Binder variants against a bacterial ABC transporter ATP-binding protein

The target is the bacterial amino acid/amide ABC transporter ATP-binding protein 2, of the HAAT family.

Target sequence: MSRLLELSGLSAGYGGVRALDGLDLHVDEGEFVVLLGPNGAGKTTTMKTVSGLLKPNSGRITFAGRDLAKVPGWRRAGLGLGHVPEGRQIFPEHTVLENLALGGFPTRHRRGENERRRDELLEIFPRLAERSSQLAGTLSGGEAQMLAVARALMAGPRLLMLDEPSLGLAPLKVAELFGYLKRLHAEHGLTILLVEQQAGTALRLADRGYVLERGRVVVEGTAAELRDDPRVQAAYLGRLRQESA

Starting binder sequence: MKANLFFAGDIVVIQLPDHGILVVPAENGKVQIFKLKNRKITFLKEITEEEGEKYLEEILREAQ

Here is the predicted structure of the unmutated complex.
Amino acid sequence: MSRLLELSGLSAGYGGVRALDGLDLHVDEGEFVVLLGPNGAGKTTTMKTVSGLLKPNSGRITFAGRDLAKVPGWRRAGLGLGHVPEGRQIFPEHTVLENLALGGFPTRHRRGENERRRDELLEIFPRLAERSSQLAGTLSGGEAQMLAVARALMAGPRLLMLDEPSLGLAPLKVAELFGYLKRLHAEHGLTILLVEQQAGTALRLADRGYVLERGRVVVEGTAAELRDDPRVQAAYLGRLRQESA
Amino acid sequence: MKANLFFAGDIVVIQLPDHGILVVPAENGKVQIFKLKNRKITFLKEITEEEGEKYLEEILREAQ
């Protein structure tokens, strides 16, 4: 099955503000897709709507062949939908291990499953293993971001969606983060939807992408096509530049 | 008073100023509600899925 996530004519908003306005987007199984755009373009609203934290006004979301309209957010993770929220949202007064354990909390009573996943993830993220008994609040921003990713992976997702995970990280730490995402994608077959404001580093990893503006897709294409697109080139330098027309 | 909602893996977290609420799917088609405070997770109640949807809707409405 090639299509894993599909948004068709999706509209959503807050308090009368239309943050998404007829959004069309898809992610095929095995793809690394980026969703780009300036702040306020609808990136986080897209993530929350797909995850079930915000109800759409209209349109359809399908995941793994299922219409999500009647699937509450807390059930979507069980279908294989993973969400790494903006701002990391780790629990700073809990240890690294305690934060990881929350990612698999619904399956905590199953024998050995969470422990096996935890151990596999600590092999993938050795810095977390080294700090496993340490309070998460003492982690660097890069380490905290790795913890947020590992926590989402505790659920065993088919699709991992990440909401601006590089925000606030130094360039070296961004490169480390994206290196982990590339390995998860290439070596573990993880399908990824990466939401980012900064196009350049994200496009080097992705297969394809979408550029949002005012809740609509204004450009889509392969990573190569997007790198050559003038509107994306403006965003690539961190500047907002609108197409004259 | 604003609530911050996010996923921590398989659960929905509702972060309030002095504690968290965990919305946890149960295998019996129910939803379990826990309180997270001072590194303690305390079971509060088990509700139907319909009740959980209304619970989340009310919190989202109040957050707006």
């Amino acid at each position: 099955m090639s299509r894993l996530l599909e948004l068709s004519g999706l509209s959503a908003g807050y308090g009368g503000v239309r943050a998404l306005d007829g959004l069309d987007l898809h992610v095929d199984e095995g793809e690394f897709v980026v969703l780009l755009g300036p702040n306020g373009a609808g990136k986080t609203t897209t993530m929350k709507t797909v995850s079930g934290l915000l109800k759409p006004n209209s349109g359809r979301i399908t995941f793994a062949g299922r219409d999500l309209a009647k699937v509450p957010g807390w059930r979507r993770a069980g279908l294989g939908l993973g969400h790494v929220p903006e701002g990391r949202q780790i629990f700073p007064e809990h240890t690294v291990l305690e934060n990881l354990a929350l990612g698999g909390f619904p399956t905590r009573h199953r024998r050995g499953e969470n422990e096996r996943r935890r151990d596999e993830l600590l092999e993938i993220f050795p810095r977390l293993a080294e700090r496993s008994s340490q309070l998460a609040g003492t982690l660097s921003g890069g380490e905290a971001q790795m913890l947020a990713v590992a926590r989402a992976l505790m659920a065993g997702p088919r699709l991992l969606m990440l909401d601006e995970p590089s925000l606030g990280l130094a360039p070296l730490k961004v490169a480390e983060l994206f290196g982990y995402l590339k390995r998860l994608h290439a070596e573990h077959g993880l399908t990824i939807l990466l939401v980012e404001q900064q196009a350049g580093t994200a496009l080097r990893l992705a297969d394809r992408g979408y550029v949002l503006e005012r809740g609509r897709v204004v450009v889509e294409g392969t990573a190569a096509e997007l790198r050559d697109d003038p509107r994306v080139q403006a965003a690539y330098l961190g500047r907002l530049r609108q197409e004259s027309a | 008073m604003k609530a911050n909602l996010f996923f921590a893996g398989d659960i929905v977290v509702i972060q309030l100023p002095d504690h968290g609420i965990l919305v946890v799917p149960a295998e019996n088609g129910k939803v379990q509600i826990f309180k997270l405070k001072n590194r303690k997770i305390t079971f509060l109640k088990e509700i139907t899925e319909e009740e959980g949807e209304k619970y989340l809707e009310e919190i989202l409405r109040e957050a707006q």

Every structure described here, and every gain, loss or lack of change, is computed rather than measured.

1. V12H is predicted to bind more weakly than the starting design, which remains the template, meaning the best design so far. In the binder's second strand, V12 rests against target L53 and W74. Histidine keeps those neighbours, reaches target G73 and hydrogen-bonds to the W74 backbone, but elsewhere binder D10 loses its backbone hydrogen bond to target G103, and binder F7 and P25 also lose contacts. A polar ring in this nonpolar spot may unsettle the surrounding fit.

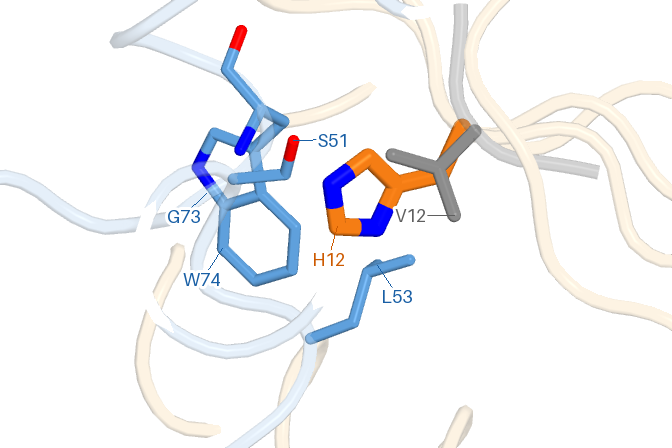
V12H beside target S51, L53, G73 and W74, with the old side chain in gray, the new one in orange and target residues in blue. These views use one predicted model apiece and draw its polar contacts as dashes; the text goes by what most predictions agree on, which may be fewer bonds.

2. V31M underperforms the template in silico. Either side chain at this fourth-strand position touches target W74, but with methionine, binder V23 loses W74, and binder P25 and the A26 backbone let go of target R75. The longer side chain probably nudges the third strand away from the target.

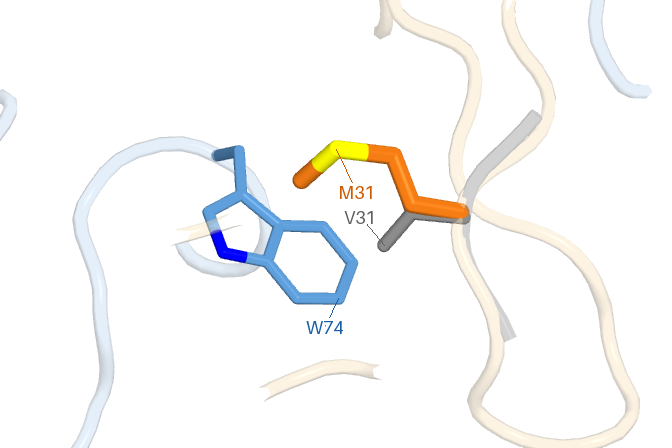
V31M next to target W74.

3. For P25D/V31M/F34Q, predicted binding is far weaker. In the template, third-strand P25 lies against target R75 and P106, while fourth-strand V31 and F34 meet target W74 and F105, respectively. The mutant cannot be placed reliably, so its contacts are unknown. Making nonpolar contact residues polar plausibly adds to the cost already seen for V31M, though the shares of P25D and F34Q cannot be separated.

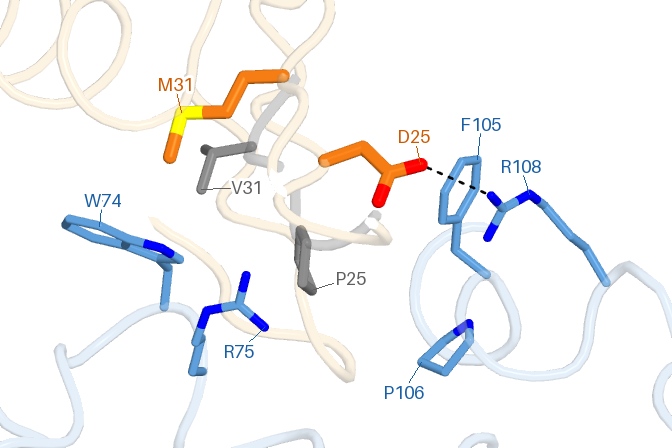
P25D and V31M with target W74, R75, F105, P106 and R108.

4. G9Y/D10W/L36S underperforms by a wide margin in silico, and no dependable complex emerges. Binder G9 and D10 form the loop between the first two strands, close to target A77, G103 and A155, and fourth-strand L36 covers target F91 and H94. Large aromatic rings may overfill the space around the loop, while serine offers little of leucine's nonpolar surface. Any of these edits could be responsible.

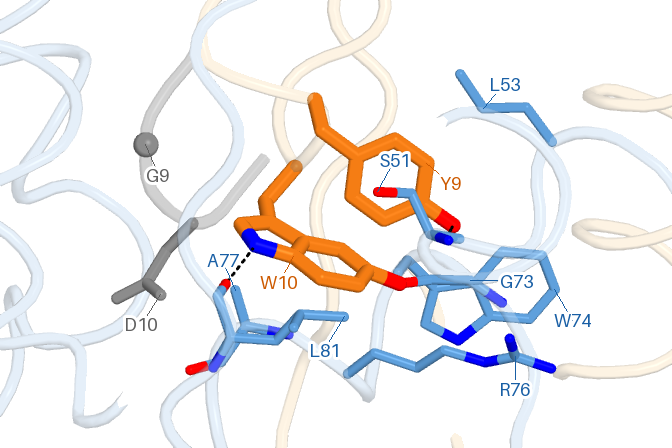
G9Y and D10W with target S51, L53, G73, W74, R76, A77 and L81.

5. A8E is predicted to bind far more weakly. Binder A8, in the first strand, touches target R151, so glutamate might seem to offer a salt bridge, yet the mutant has no trustworthy binding arrangement. A likely reason is that a space suited to a methyl group cannot take a longer, charged side chain. A nearby opposite charge helps only if the geometry allows pairing.

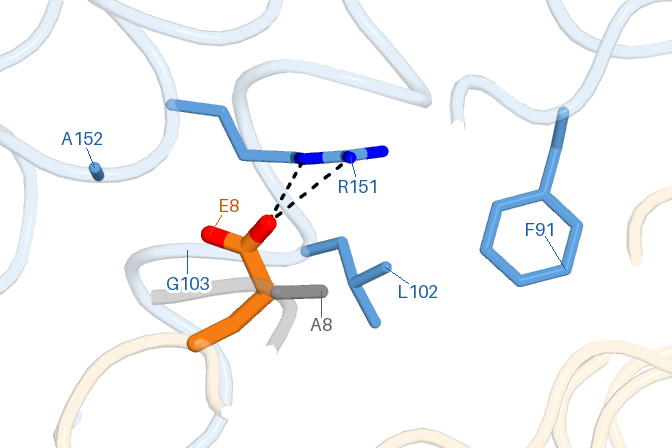
A8E with target F91, L102, G103, R151 and A152.

6. G9E falls far below the template in silico. Binder G9 only grazes target A77, G103, R151, A152 and A155, but with glutamate there, the binder's placement becomes uncertain. Glycine may be what lets this loop turn and approach the target so closely. Sparse contacts do not necessarily mean there is room to spare.

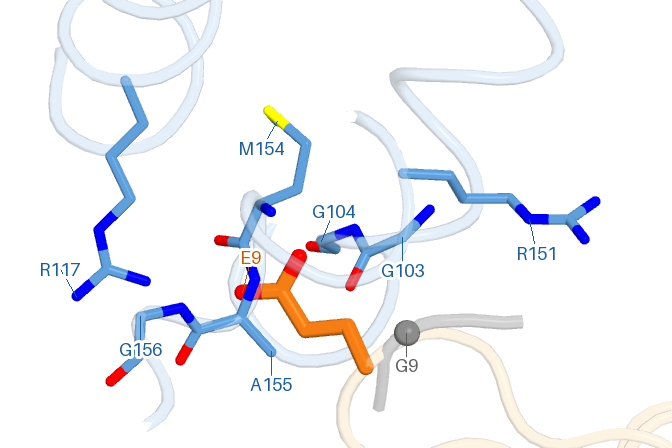
G9E laid onto the template's pose, with target G103, G104, R117, R151, M154, A155 and G156.

7. E49D outperforms in silico and becomes the new template. In the binder's helix, E49 lies against target W74 and R75, hydrogen-bonding to the first and forming a salt bridge with the second. Aspartate, one methylene shorter, keeps all of this and also touches target P72. Binder E53 gains a salt bridge to target K55, while binder E27 loses one to target R110 and binder P25 slips off R75. The shorter acid may hold the same partners more compactly.

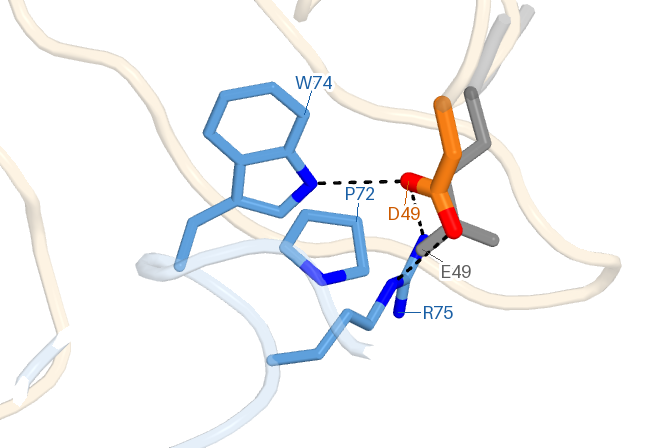
E49D with target P72, W74 and R75.

8. With F7Q, the binder is predicted to bind more tightly, and the edit is carried forward. First-strand F7 sits against target S51, L53, G73 and H83. Glutamine retains only H83 from that set, but hydrogen-bonds to the backbone of target L81 and H83, and binder P25 regains target R75. Backbone groups on this target strand appear to be available for pairing, which an amide can do and a phenyl ring cannot.

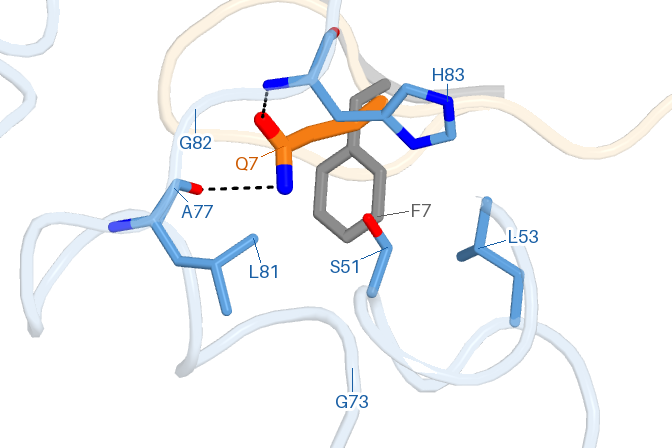
F7Q with target S51, L53, G73, A77, L81, G82 and H83.

9. V12I leaves predicted binding about the same, so the template keeps valine. Isoleucine preserves the contacts with target L53 and W74 and extends to G73. Set beside V12H, this suggests that the site accepts a little more bulk if it is nonpolar, without rewarding it.

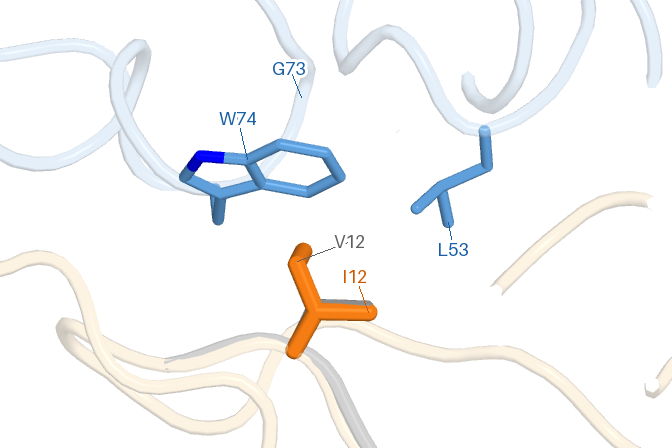
V12I with target L53, G73 and W74.

10. D10G/V23F/L56K outperforms the template in silico and replaces it. In the binder's loop, G10 gives up aspartate's contacts with target P106 and A155 but keeps the hydrogen bond to target G103, which needs no side chain. Third-strand F23 meets target W74, as valine did, and helix position 56 stays at the fringe of the interface. Binder V12 now reaches target G73, and binder Q32 hydrogen-bonds to target R108. Removing an acid from nonpolar surroundings could help, as could setting an aromatic ring against tryptophan, but no edit is tested alone.

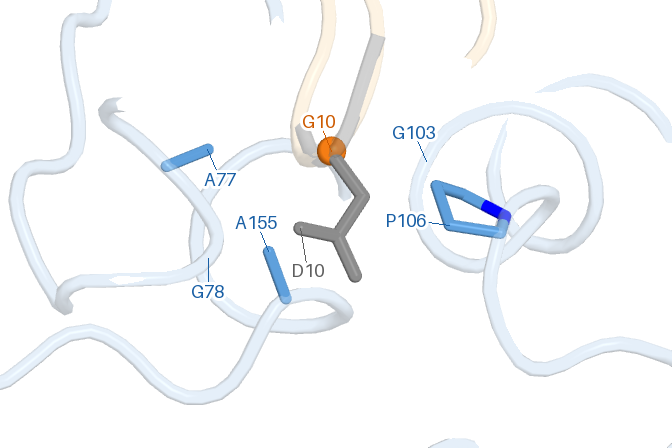
D10G with target A77, G78, G103, P106 and A155.

11. L5V/V12M/F34K comes out roughly level in silico and is not kept. First-strand position 5 still touches target L53, and binder M12 covers target L53, G73 and W74 as valine did. Binder K34 stays against target F105, presumably through its hydrocarbon stem, but brings a positive charge near target R108. Binder Q7 switches its hydrogen bonds to the backbone of target S51 and G73. The edits may each be tolerated, or their effects may cancel.

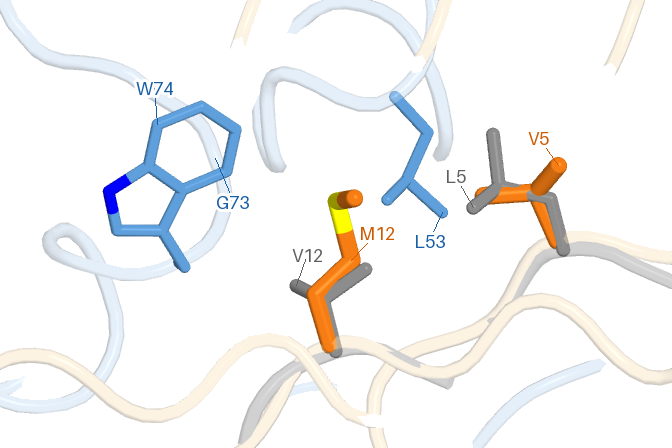
L5V and V12M with target L53, G73 and W74.

12. G52D brings a large drop in predicted binding. G52 of the binder's helix only brushes target W74, whereas aspartate presses against it. Meanwhile binder V12 loses target G73, and binder P25 and the A26 backbone lose target R75. Glycine probably leaves room for the tryptophan ring, and a charged side chain in that space seems to disturb the contacts around it.

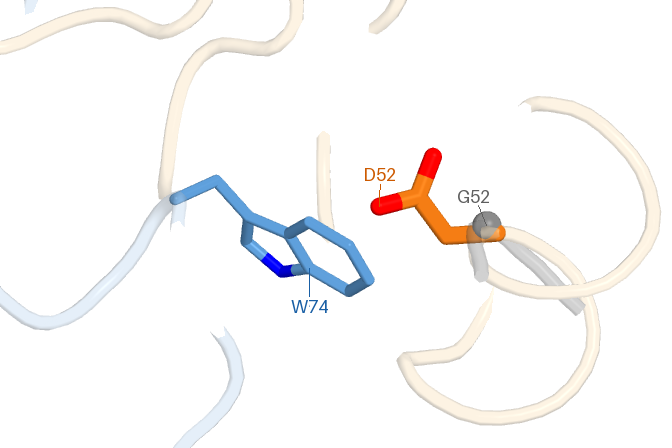
Binder edit G52D next to target W74.

13. G9N/F23Y/K30H is predicted to bind more weakly. Binder Y23 still meets target W74, and fourth-strand H30 keeps the backbone hydrogen bond to target R75. Binder N9 adds hydrogen bonds to the backbone of target G103 and R151, but binder A8 loses R151, and binder Q7 trades its bonds to target L81 and H83 for the S51 backbone. Crowding at position 9 would agree with G9E, although the other edits may contribute.

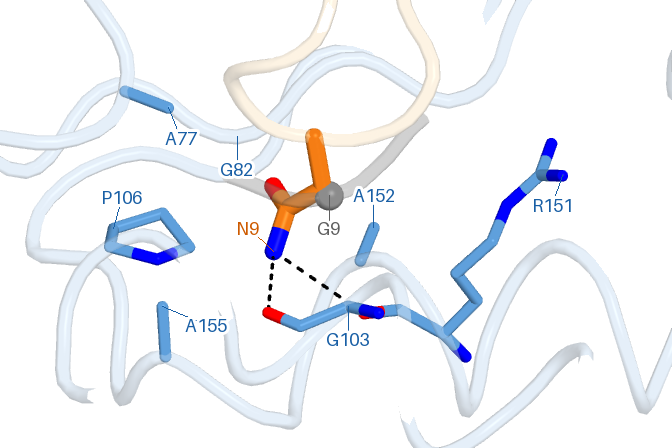
G9N with target A77, G82, G103, P106, R151, A152 and A155.

14. In silico, N4L/F6R/G52S underperforms the template. In the first strand, position 4 remains in only glancing contact with target Q89. Binder R6 keeps phenylalanine's contacts with target Q89 and F91 and bonds to the Q89 backbone, but loses target P85. Binder S52 presses on target W74, and binder V12 again loses target G73, echoing G52D. Binder V13 also comes off F91. Either the lost aromatic ring or the filled space beside W74 could account for the decline.

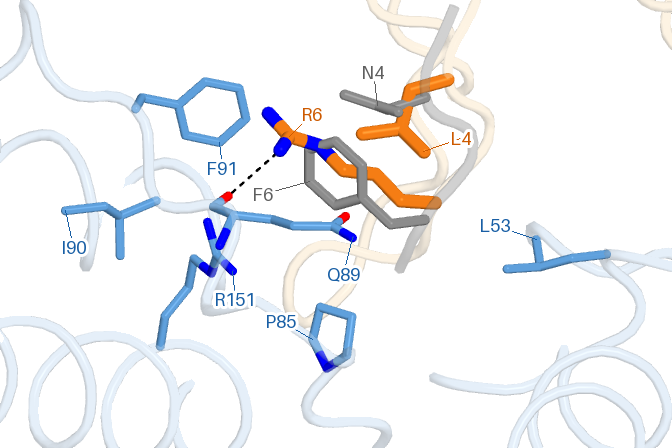
N4L and F6R with target L53, P85, Q89, I90, F91 and R151.

15. A26Y makes no appreciable difference to predicted binding, and alanine stays. This third-strand residue hydrogen-bonds to target R75 through its backbone both before and after the edit, which probably explains why a much larger side chain matters so little.

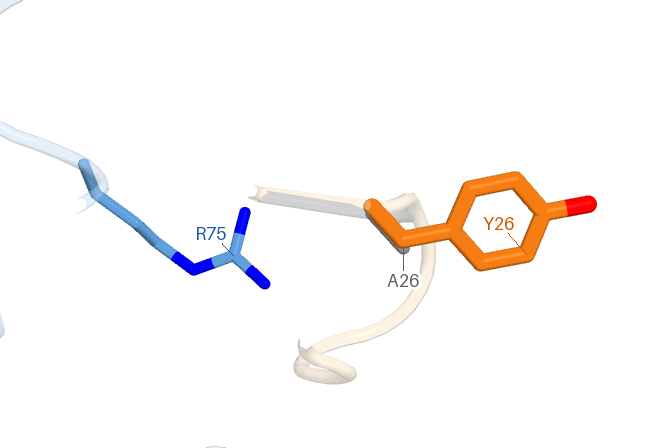
A26Y next to target R75.

16. I11L performs on a par with the template in silico and is not adopted. Second-strand I11 touches target P106, and leucine spreads onto L102 and F105 as well. Binder A8 gains target F91, but binder Q32 loses its bond to target R108 and binder D49 lies less closely against target R75. The gains and losses may offset each other.

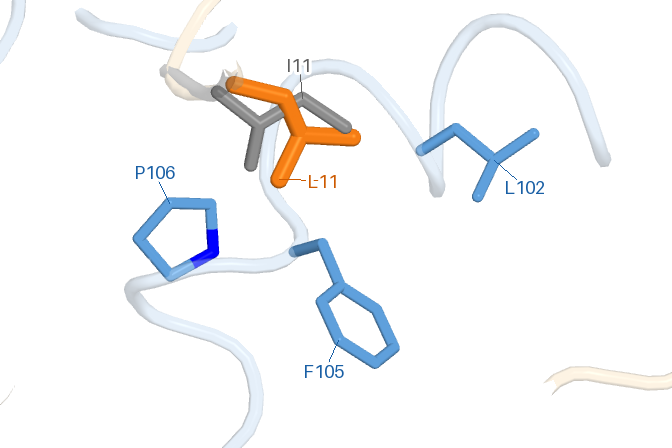
I11L with target L102, F105 and P106.

The best design overall is mutant 10, which carries F7Q/D10G/V23F/E49D/L56K relative to the start. It is predicted to bind far more tightly than the starting design, and its interface is modelled with confidence.

Final binder sequence: MKANLFQAGGIVVIQLPDHGILFVPAENGKVQIFKLKNRKITFLKEITDEEGEKYKEEILREAQ

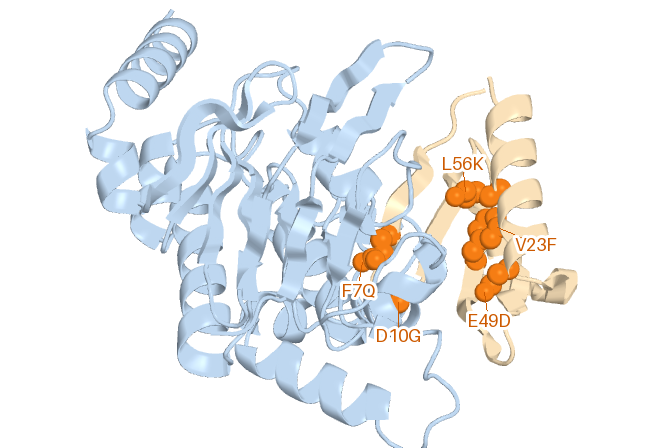
The whole final complex, with the target in pale blue, the binder in pale orange and side chains that differ from the start as orange spheres.

The predictions favor a binder that surrounds target W74 with nonpolar side chains without crowding it. Binder V12, F23, P25 and V31 supply that surface, and binder G52 appears to leave the necessary room. At binder position 49, an acid engages both target W74 and R75, with aspartate preferred over glutamate. The backbone of binder positions 26 and 30 also holds R75.

Along the first strand and its loop, the favored binder has glutamine at 7 to pair with the target's backbone, alanine at 8 and glycine at 9. Binder G10, F23 and K56 are supported only as a group. Further nonpolar contacts come from binder F6, V13 and L36 around target F91, and from binder I11, V24, F34 and I41 along target F105 and P106. Binder R39 adds a salt bridge to target E98, though it is never varied.

The predictions argue most strongly against acids at binder positions 8, 9 and 52, and they also disfavor histidine at 12 and methionine at 31. Leucine at 11, isoleucine at 12 and tyrosine at 26 are tolerated without benefit. Several mutants gain a local hydrogen bond and still underperform in silico, so any new contact should be weighed against what the rest of the interface loses.